Substitutions in a nanobody designed against a YqcC family protein

Our target is a YqcC family protein from Thiolapillus: MRRQAMKDDYQKLSRYLQRLENELQQLGWWSDLPPDSEAFESTAPFCYDRMTLDQWLQWVFIPSFQAIIDADKPLPEKCAITPMGEISWREESPETVTALISLMHDIDSLVSRHE

Our starting nanobody, numbered sequentially along its chain, is: EVQLVESGGGLVQPGGSLRLSCAASGRTLSDYNIAWYRQAPGKGRELVAGILFGTLIIYADSVKGRFTISRDNAKNTLYLQMNSLRPEDTAVYYCVADPFFIPGGGLLAPENFDYWGQGTLVTVSS

Backbone model:
Amino acid sequence: MRRQAMKDDYQKLSRYLQRLENELQQLGWWSDLPPDSEAFESTAPFCYDRMTLDQWLQWVFIPSFQAIIDADKPLPEKCAITPMGEISWREESPETVTALISLMHDIDSLVSRHE
Amino acid sequence: EVQLVESGGGLVQPGGSLRLSCAASGRTLSDYNIAWYRQAPGKGRELVAGILFGTLIIYADSVKGRFTISRDNAKNTLYLQMNSLRPEDTAVYYCVADPFFIPGGGLLAPENFDYWGQGTLVTVSS
Repeated sequence: MRRQAMKDDYQKLSRYLQRLENELQQLGWWSDLPPDSEAFESTAPFCYDRMTLDQWLQWVFIPSFQAIIDADKPLPEKCAITPMGEISWREESPETVTALISLMHDIDSLVSRHE
Repeated sequence: EVQLVESGGGLVQPGGSLRLSCAASGRTLSDYNIAWYRQAPGKGRELVAGILFGTLIIYADSVKGRFTISRDNAKNTLYLQMNSLRPEDTAVYYCVADPFFIPGGGLLAPENFDYWGQGTLVTVSS
């Protein structure tokens, strides 16, 4: 029962992560080159002092959660990426980012349920 | 808990090579973000190279093309191959391990680690 529910959550999260990648690619916000190595030393939330939010999603968020799933480790107890999307993309047209922000909300809801 | 033991340091001439090893026990290294840091006398700690999320390899600009990070999961060991060594590479080298994701925190934040390995001294001098 508990193992199957965890497996179901992993499957849902993997689907959300794939959709997140697809949305970033469609917007042209997916890069072949990672940020400078020093960006990965950031102590700020979302690495906001060293990365844009789309870079952080591509190079930190997506790969970290995929690594957790691949290693069969428990999901983090908290995830709150939606507010950062609303702040970071406040100047973007709603048509551009609504799907992204909605998807981030779905991810936050799925992960934070394990608190 | 993760226990990390570095080895392979020593005295080497400029242009020489060394291979550092970091043996881990208590936990499996493949379950962590892992990295080499160094600290020269009188200076702060500096990231040298890392393997993030099991797949992403990063290098400090100062070592690109000269150093190679790798791991052997069967031996639970992290390596740093150092070629074309220069006097400015002289430092104590440490390995670290960090969770894949730290909510609200930084990614490779050496100030937050409870422990490091003991370090291994590399001296590059004629």

Every complex here is modelled, and every binding outcome is a prediction drawn from those models, not a measurement.

1. We begin with G106A+L107W, both in the nanobody's CDR3. This variant is expected to be a weaker binder than the starting design, our baseline. In the baseline, G106 only brushes target S42 and T43, while L107 rests against target F40 and V60 and shares a backbone hydrogen bond with S42. With both side chains enlarged, the nanobody cannot be placed reliably on the target. Crowding is a plausible cause, but either substitution could be responsible, and we keep neither.

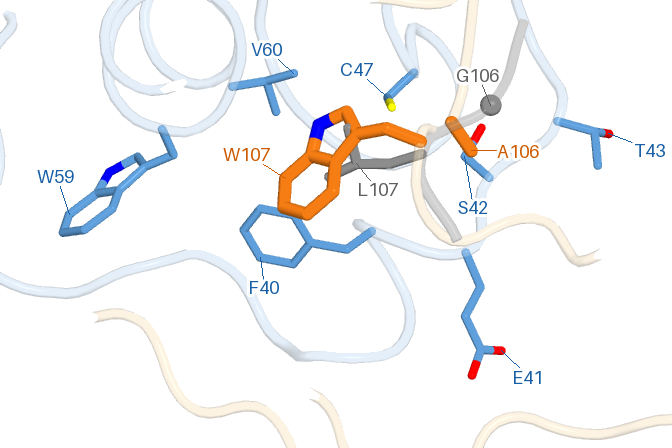
G106A+L107W near target F40, S42, T43 and V60, with old side chains in gray, new ones in orange and target residues in blue. These views use one predicted model apiece and draw its polar contacts as dashes; the description keeps to bonds found in a majority of the models.

2. Next is F53L+L108S, and the predicted effect is negative. F53, in CDR2, lies against V60, P63 and S64 on a helical stretch of the target, whereas L108, in CDR3, just grazes target F40 and E41. The variant has no dependable binding pose. The closer packing of F53 makes its replacement the likelier cause, though this pair cannot settle that.

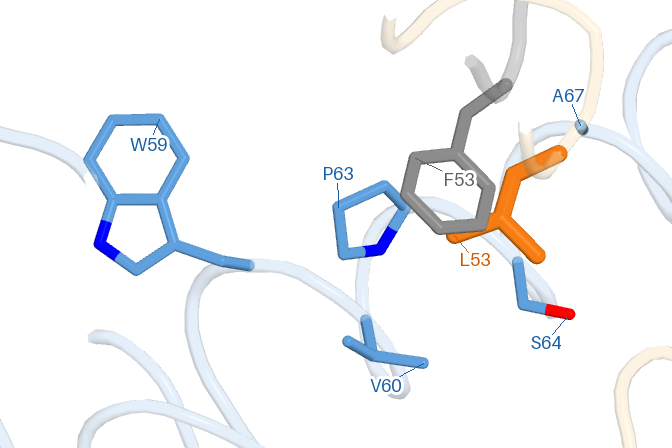
F53L beside target W59, V60, P63, S64 and A67.

3. With G104E+L107F, we again expect a weaker binder. An acidic side chain replaces a glycine that hardly reaches target P45, and an aromatic ring replaces the leucine lying on target F40 and V60. The resulting complex is too uncertain to read. Both aromatic replacements of L107 fare poorly, which suggests limited room, but each comes with a second substitution.

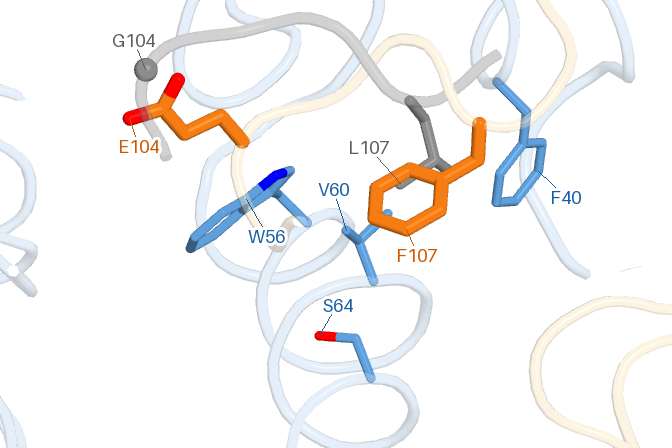
G104E+L107F with target F40, W56, V60 and S64.

4. L56P, in CDR2, has a negative predicted effect. The leucine makes hydrophobic contact with the target's aromatic F40 and W59, and with proline no convincing pose emerges. Proline has a shorter reach and restricts the backbone, so it may both give up that contact and distort the loop.

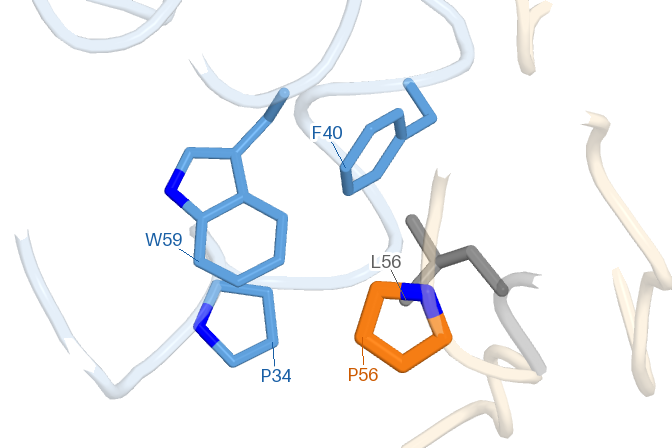
L56P laid onto the baseline's pose, near target P34, F40 and W59.

5. Back in CDR3, the P103Q variant is expected to be a weaker binder. P103 makes only glancing contact with target P76, and the glutamine variant cannot be positioned with confidence. So light a contact does not explain the result; perhaps the proline helps hold the loop in shape.

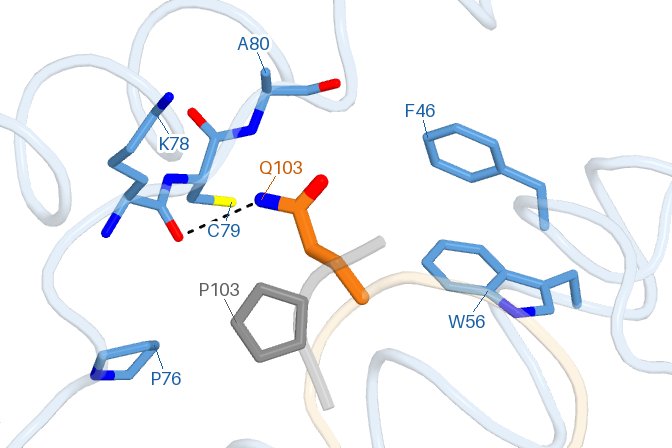
P103Q among target residues including F46, W56 and P76.

6. For D31M+F53I, the predicted effect is negative. D31, in CDR1, sits at the fringe of target A71 and K73, while F53 covers target V60, P63 and S64. The variant gives no trustworthy contacts to compare. It removes a charge and an aromatic ring at once, so we cannot divide the blame.

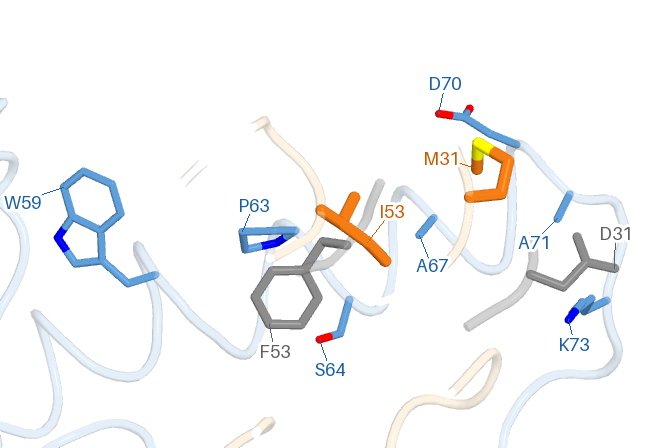
D31M+F53I with target residues including P63, S64, A71 and K73.

7. Now take G106D alone, which is expected to make a weaker binder. The glycine skims target S42 and T43, and aspartate leaves the pose unresolved. Since the earlier variant carrying alanine here also loses ground, this spot may need glycine's small size or backbone freedom. The starting design is still our baseline.

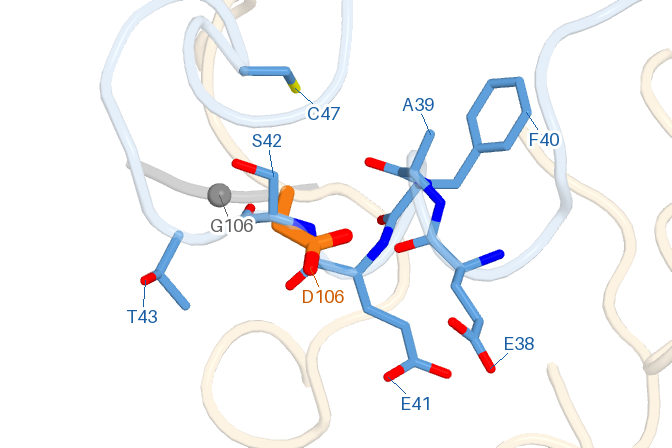
G106D laid onto the baseline's pose, near target E38, E41, S42 and T43.

8. The G105S+L107P variant is expected to be a much stronger binder. Where G105 only brushes target T43 and A44, serine settles against T43. Proline at 107 retains the packing on target F40 and V60 but, lacking an amide hydrogen to offer, may be a poorer hydrogen-bond partner; the backbone bond from this position to S42 is gone. Nearby, binder G104 gains a backbone hydrogen bond with target F46, and binder L108 closes onto target F40, while binder F101 loses its packing against target S64, F65 and P76. Proline may favor a better-fitting CDR3 shape, but neither substitution can take sole credit. Both enter the baseline.

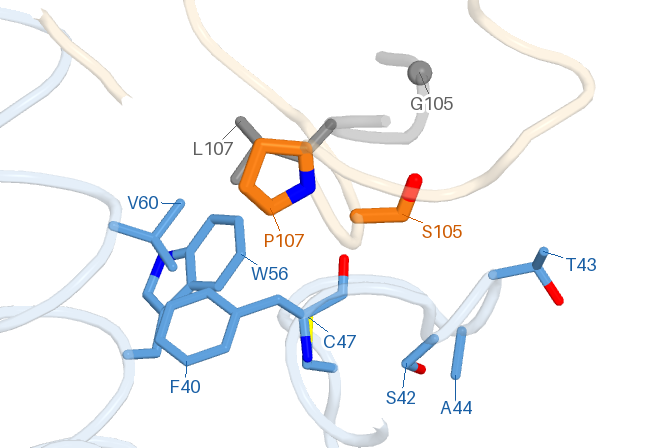
G105S+L107P, with the old binder laid onto the new pose, near target F40, S42, T43 and V60.

9. On that background, G104T has a positive predicted effect. Glycine and threonine make the same backbone hydrogen bond with target F46, so the contacts do not account for the gain. One possibility is that the branched threonine limits the loop's flexibility. We carry T104 forward.

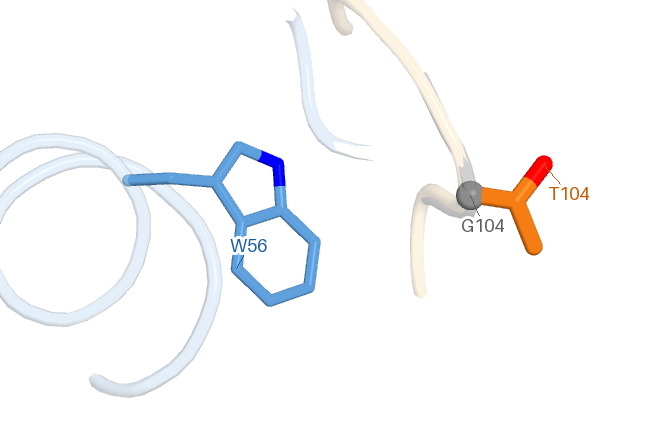
G104T beside target W56.

10. F100A, also in CDR3, gives what we expect to be a weaker binder. The phenylalanine lies against target A67 and K73, whereas alanine makes no lasting contact. Binder D31 and P99 gain hydrogen bonds to target K73, and binder F53 shifts from target A67 to V60. However, binder P103 loses its packing on target S64, and binder T104 its bond to target F46. The ring seems to provide an anchor that the new contacts cannot replace, so F100 stays.

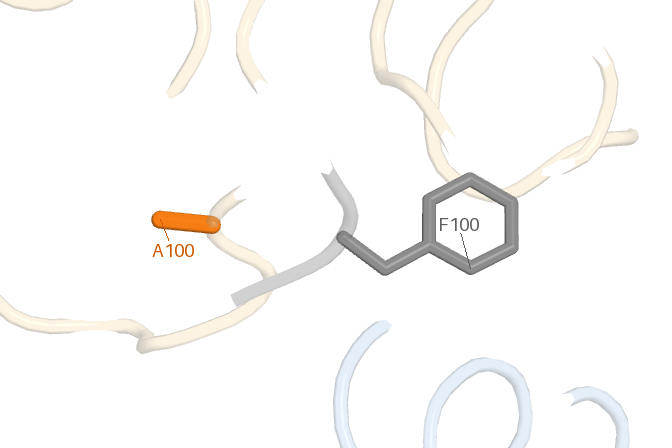
F100A, with the old binder laid onto the new pose and no target residue close enough to draw.

11. For F53L+I58V, both in CDR2, the predicted effect is strongly negative. In the current baseline, F53 meets target P63, S64 and A67, and I58 meets target P34, S37 and F40. With both side chains smaller, the nanobody has no reliable placement. Both replacements are still hydrophobic, which suggests that size and shape matter at one or both sites. The baseline is unchanged.

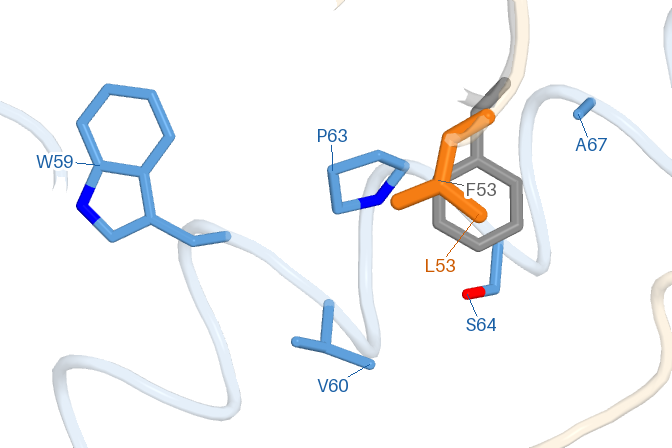
F53L with target W59, V60, P63, S64 and A67.

12. The F101G variant is expected to be a stronger binder. In this baseline, F101 only grazes target S64 and I68, and glycine does the same. The differences lie elsewhere: binder F100 gains packing on target A71, binder F53 trades target A67 for V60, and binder P103 comes away from target S64. Removing a bulky, underused ring may let its neighbors sit better. G101 joins the baseline.

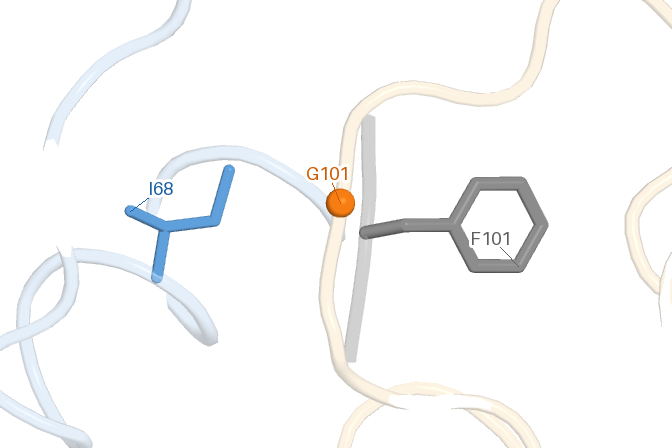
F101G beside target I68.

13. With P107N, the predicted effect is negative. Proline's nonpolar ring rests on target F40 and V60, and asparagine exchanges that packing for a backbone hydrogen bond with F40. Binder A109 also bonds to that residue's backbone, while binder F53 moves from target V60 to W59. The added hydrogen bonds apparently do not make up for the lost hydrophobic contact or loop rigidity, and we keep P107.

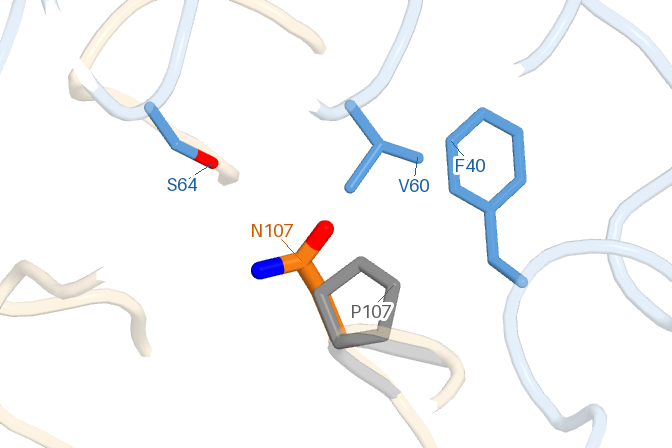
P107N near target F40, V60 and S64.

14. G101M is expected to produce a weaker binder. Methionine touches target S64 and I68 as lightly as glycine does, and binder F100 loses its packing on target A71. That contact appears when phenylalanine leaves position 101 and disappears when methionine arrives, suggesting that bulk here hinders the neighboring ring. The glycine remains.

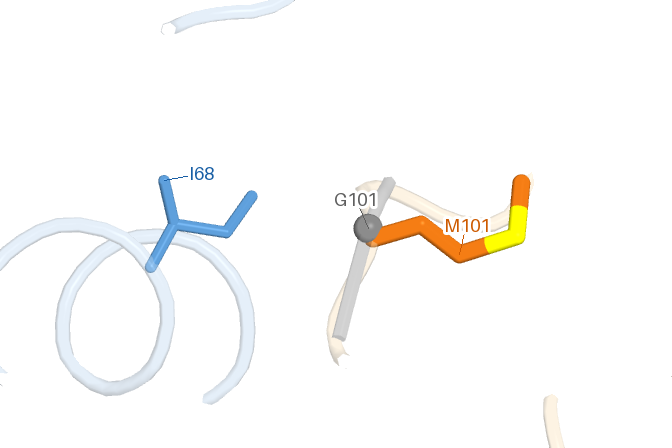
G101M beside target I68.

15. Now consider F53I on its own, where the predicted effect is strongly negative. Phenylalanine spans target V60, P63 and S64, but isoleucine packs against A67 instead. This variant isolates position 53, and it agrees with each paired variant that removes the ring. A broad, flat side chain probably fits this helical surface better than a branched aliphatic one. We retain F53.

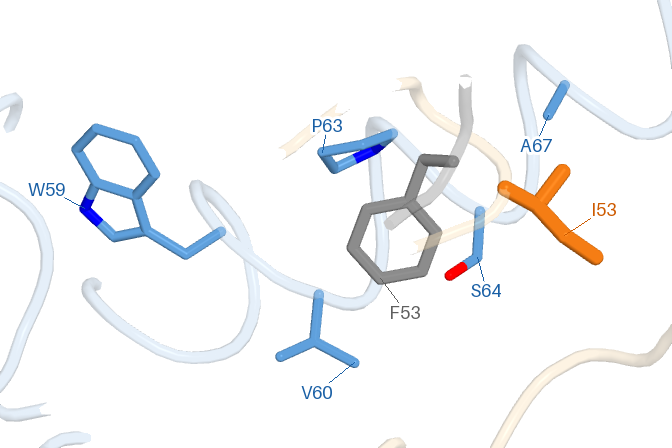
F53I with target W59, V60, P63, S64 and A67.

16. The L108Y variant is expected to be a weaker binder. Tyrosine preserves both the leucine's packing on target F40 and its backbone hydrogen bond to that residue, and it reaches target E41 as well. The contacts leave the loss unexplained, and they remind us that touching more of the target need not help. L108 stays.

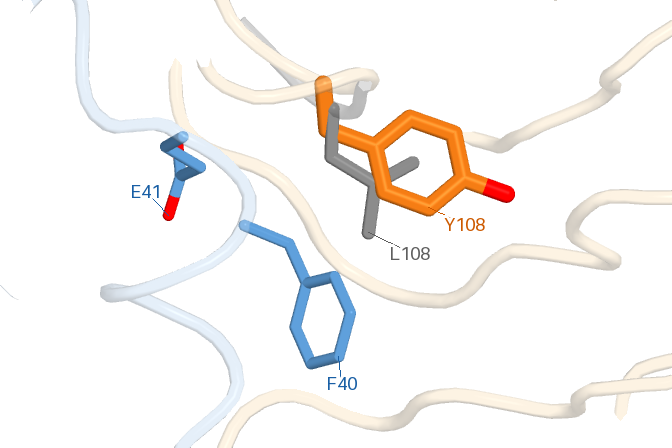
L108Y beside target F40 and E41.

The best design overall carries F101G+G104T+G105S+L107P. Its interface is modelled with confidence, and it is expected to be a much stronger binder than the starting nanobody. Its sequence is: EVQLVESGGGLVQPGGSLRLSCAASGRTLSDYNIAWYRQAPGKGRELVAGILFGTLIIYADSVKGRFTISRDNAKNTLYLQMNSLRPEDTAVYYCVADPFGIPTSGPLAPENFDYWGQGTLVTVSS

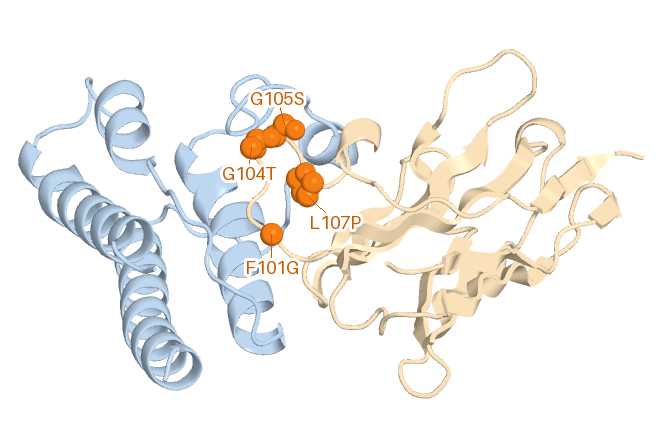
The whole final complex, with the target in pale blue, the binder in pale orange and the side chains that differ from the start as orange spheres.

So what does this target want from a binder? The predictions favor hydrophobic cover for target F40, supplied by binder L52, L56, I58, P107 and L108. Along the target's helical surface, they favor phenylalanine at binder position 53, against V60, P63 and S64, and at position 100, against A67 and A71. Binder I102 extends that cover over target S64, F65, I68 and P76, and binder P103 lies on target V60.

In CDR3, the predictions favor glycine at 101 and 106, threonine at 104, and serine at 105 together with proline at 107. In that arrangement, binder S105 meets target T43, while binder G106 and L108 form backbone hydrogen bonds with target S42 and F40, respectively.

Above all, the predictions argue against giving up the binder's aromatic ring at 53. They also disfavor alanine at 100, proline at 56, bulk at 101, polar amides in place of P103 or P107, aspartate at 106 and tyrosine at 108. Aromatic residues at 107 and valine at 58 look unpromising too, although that evidence comes only from paired substitutions.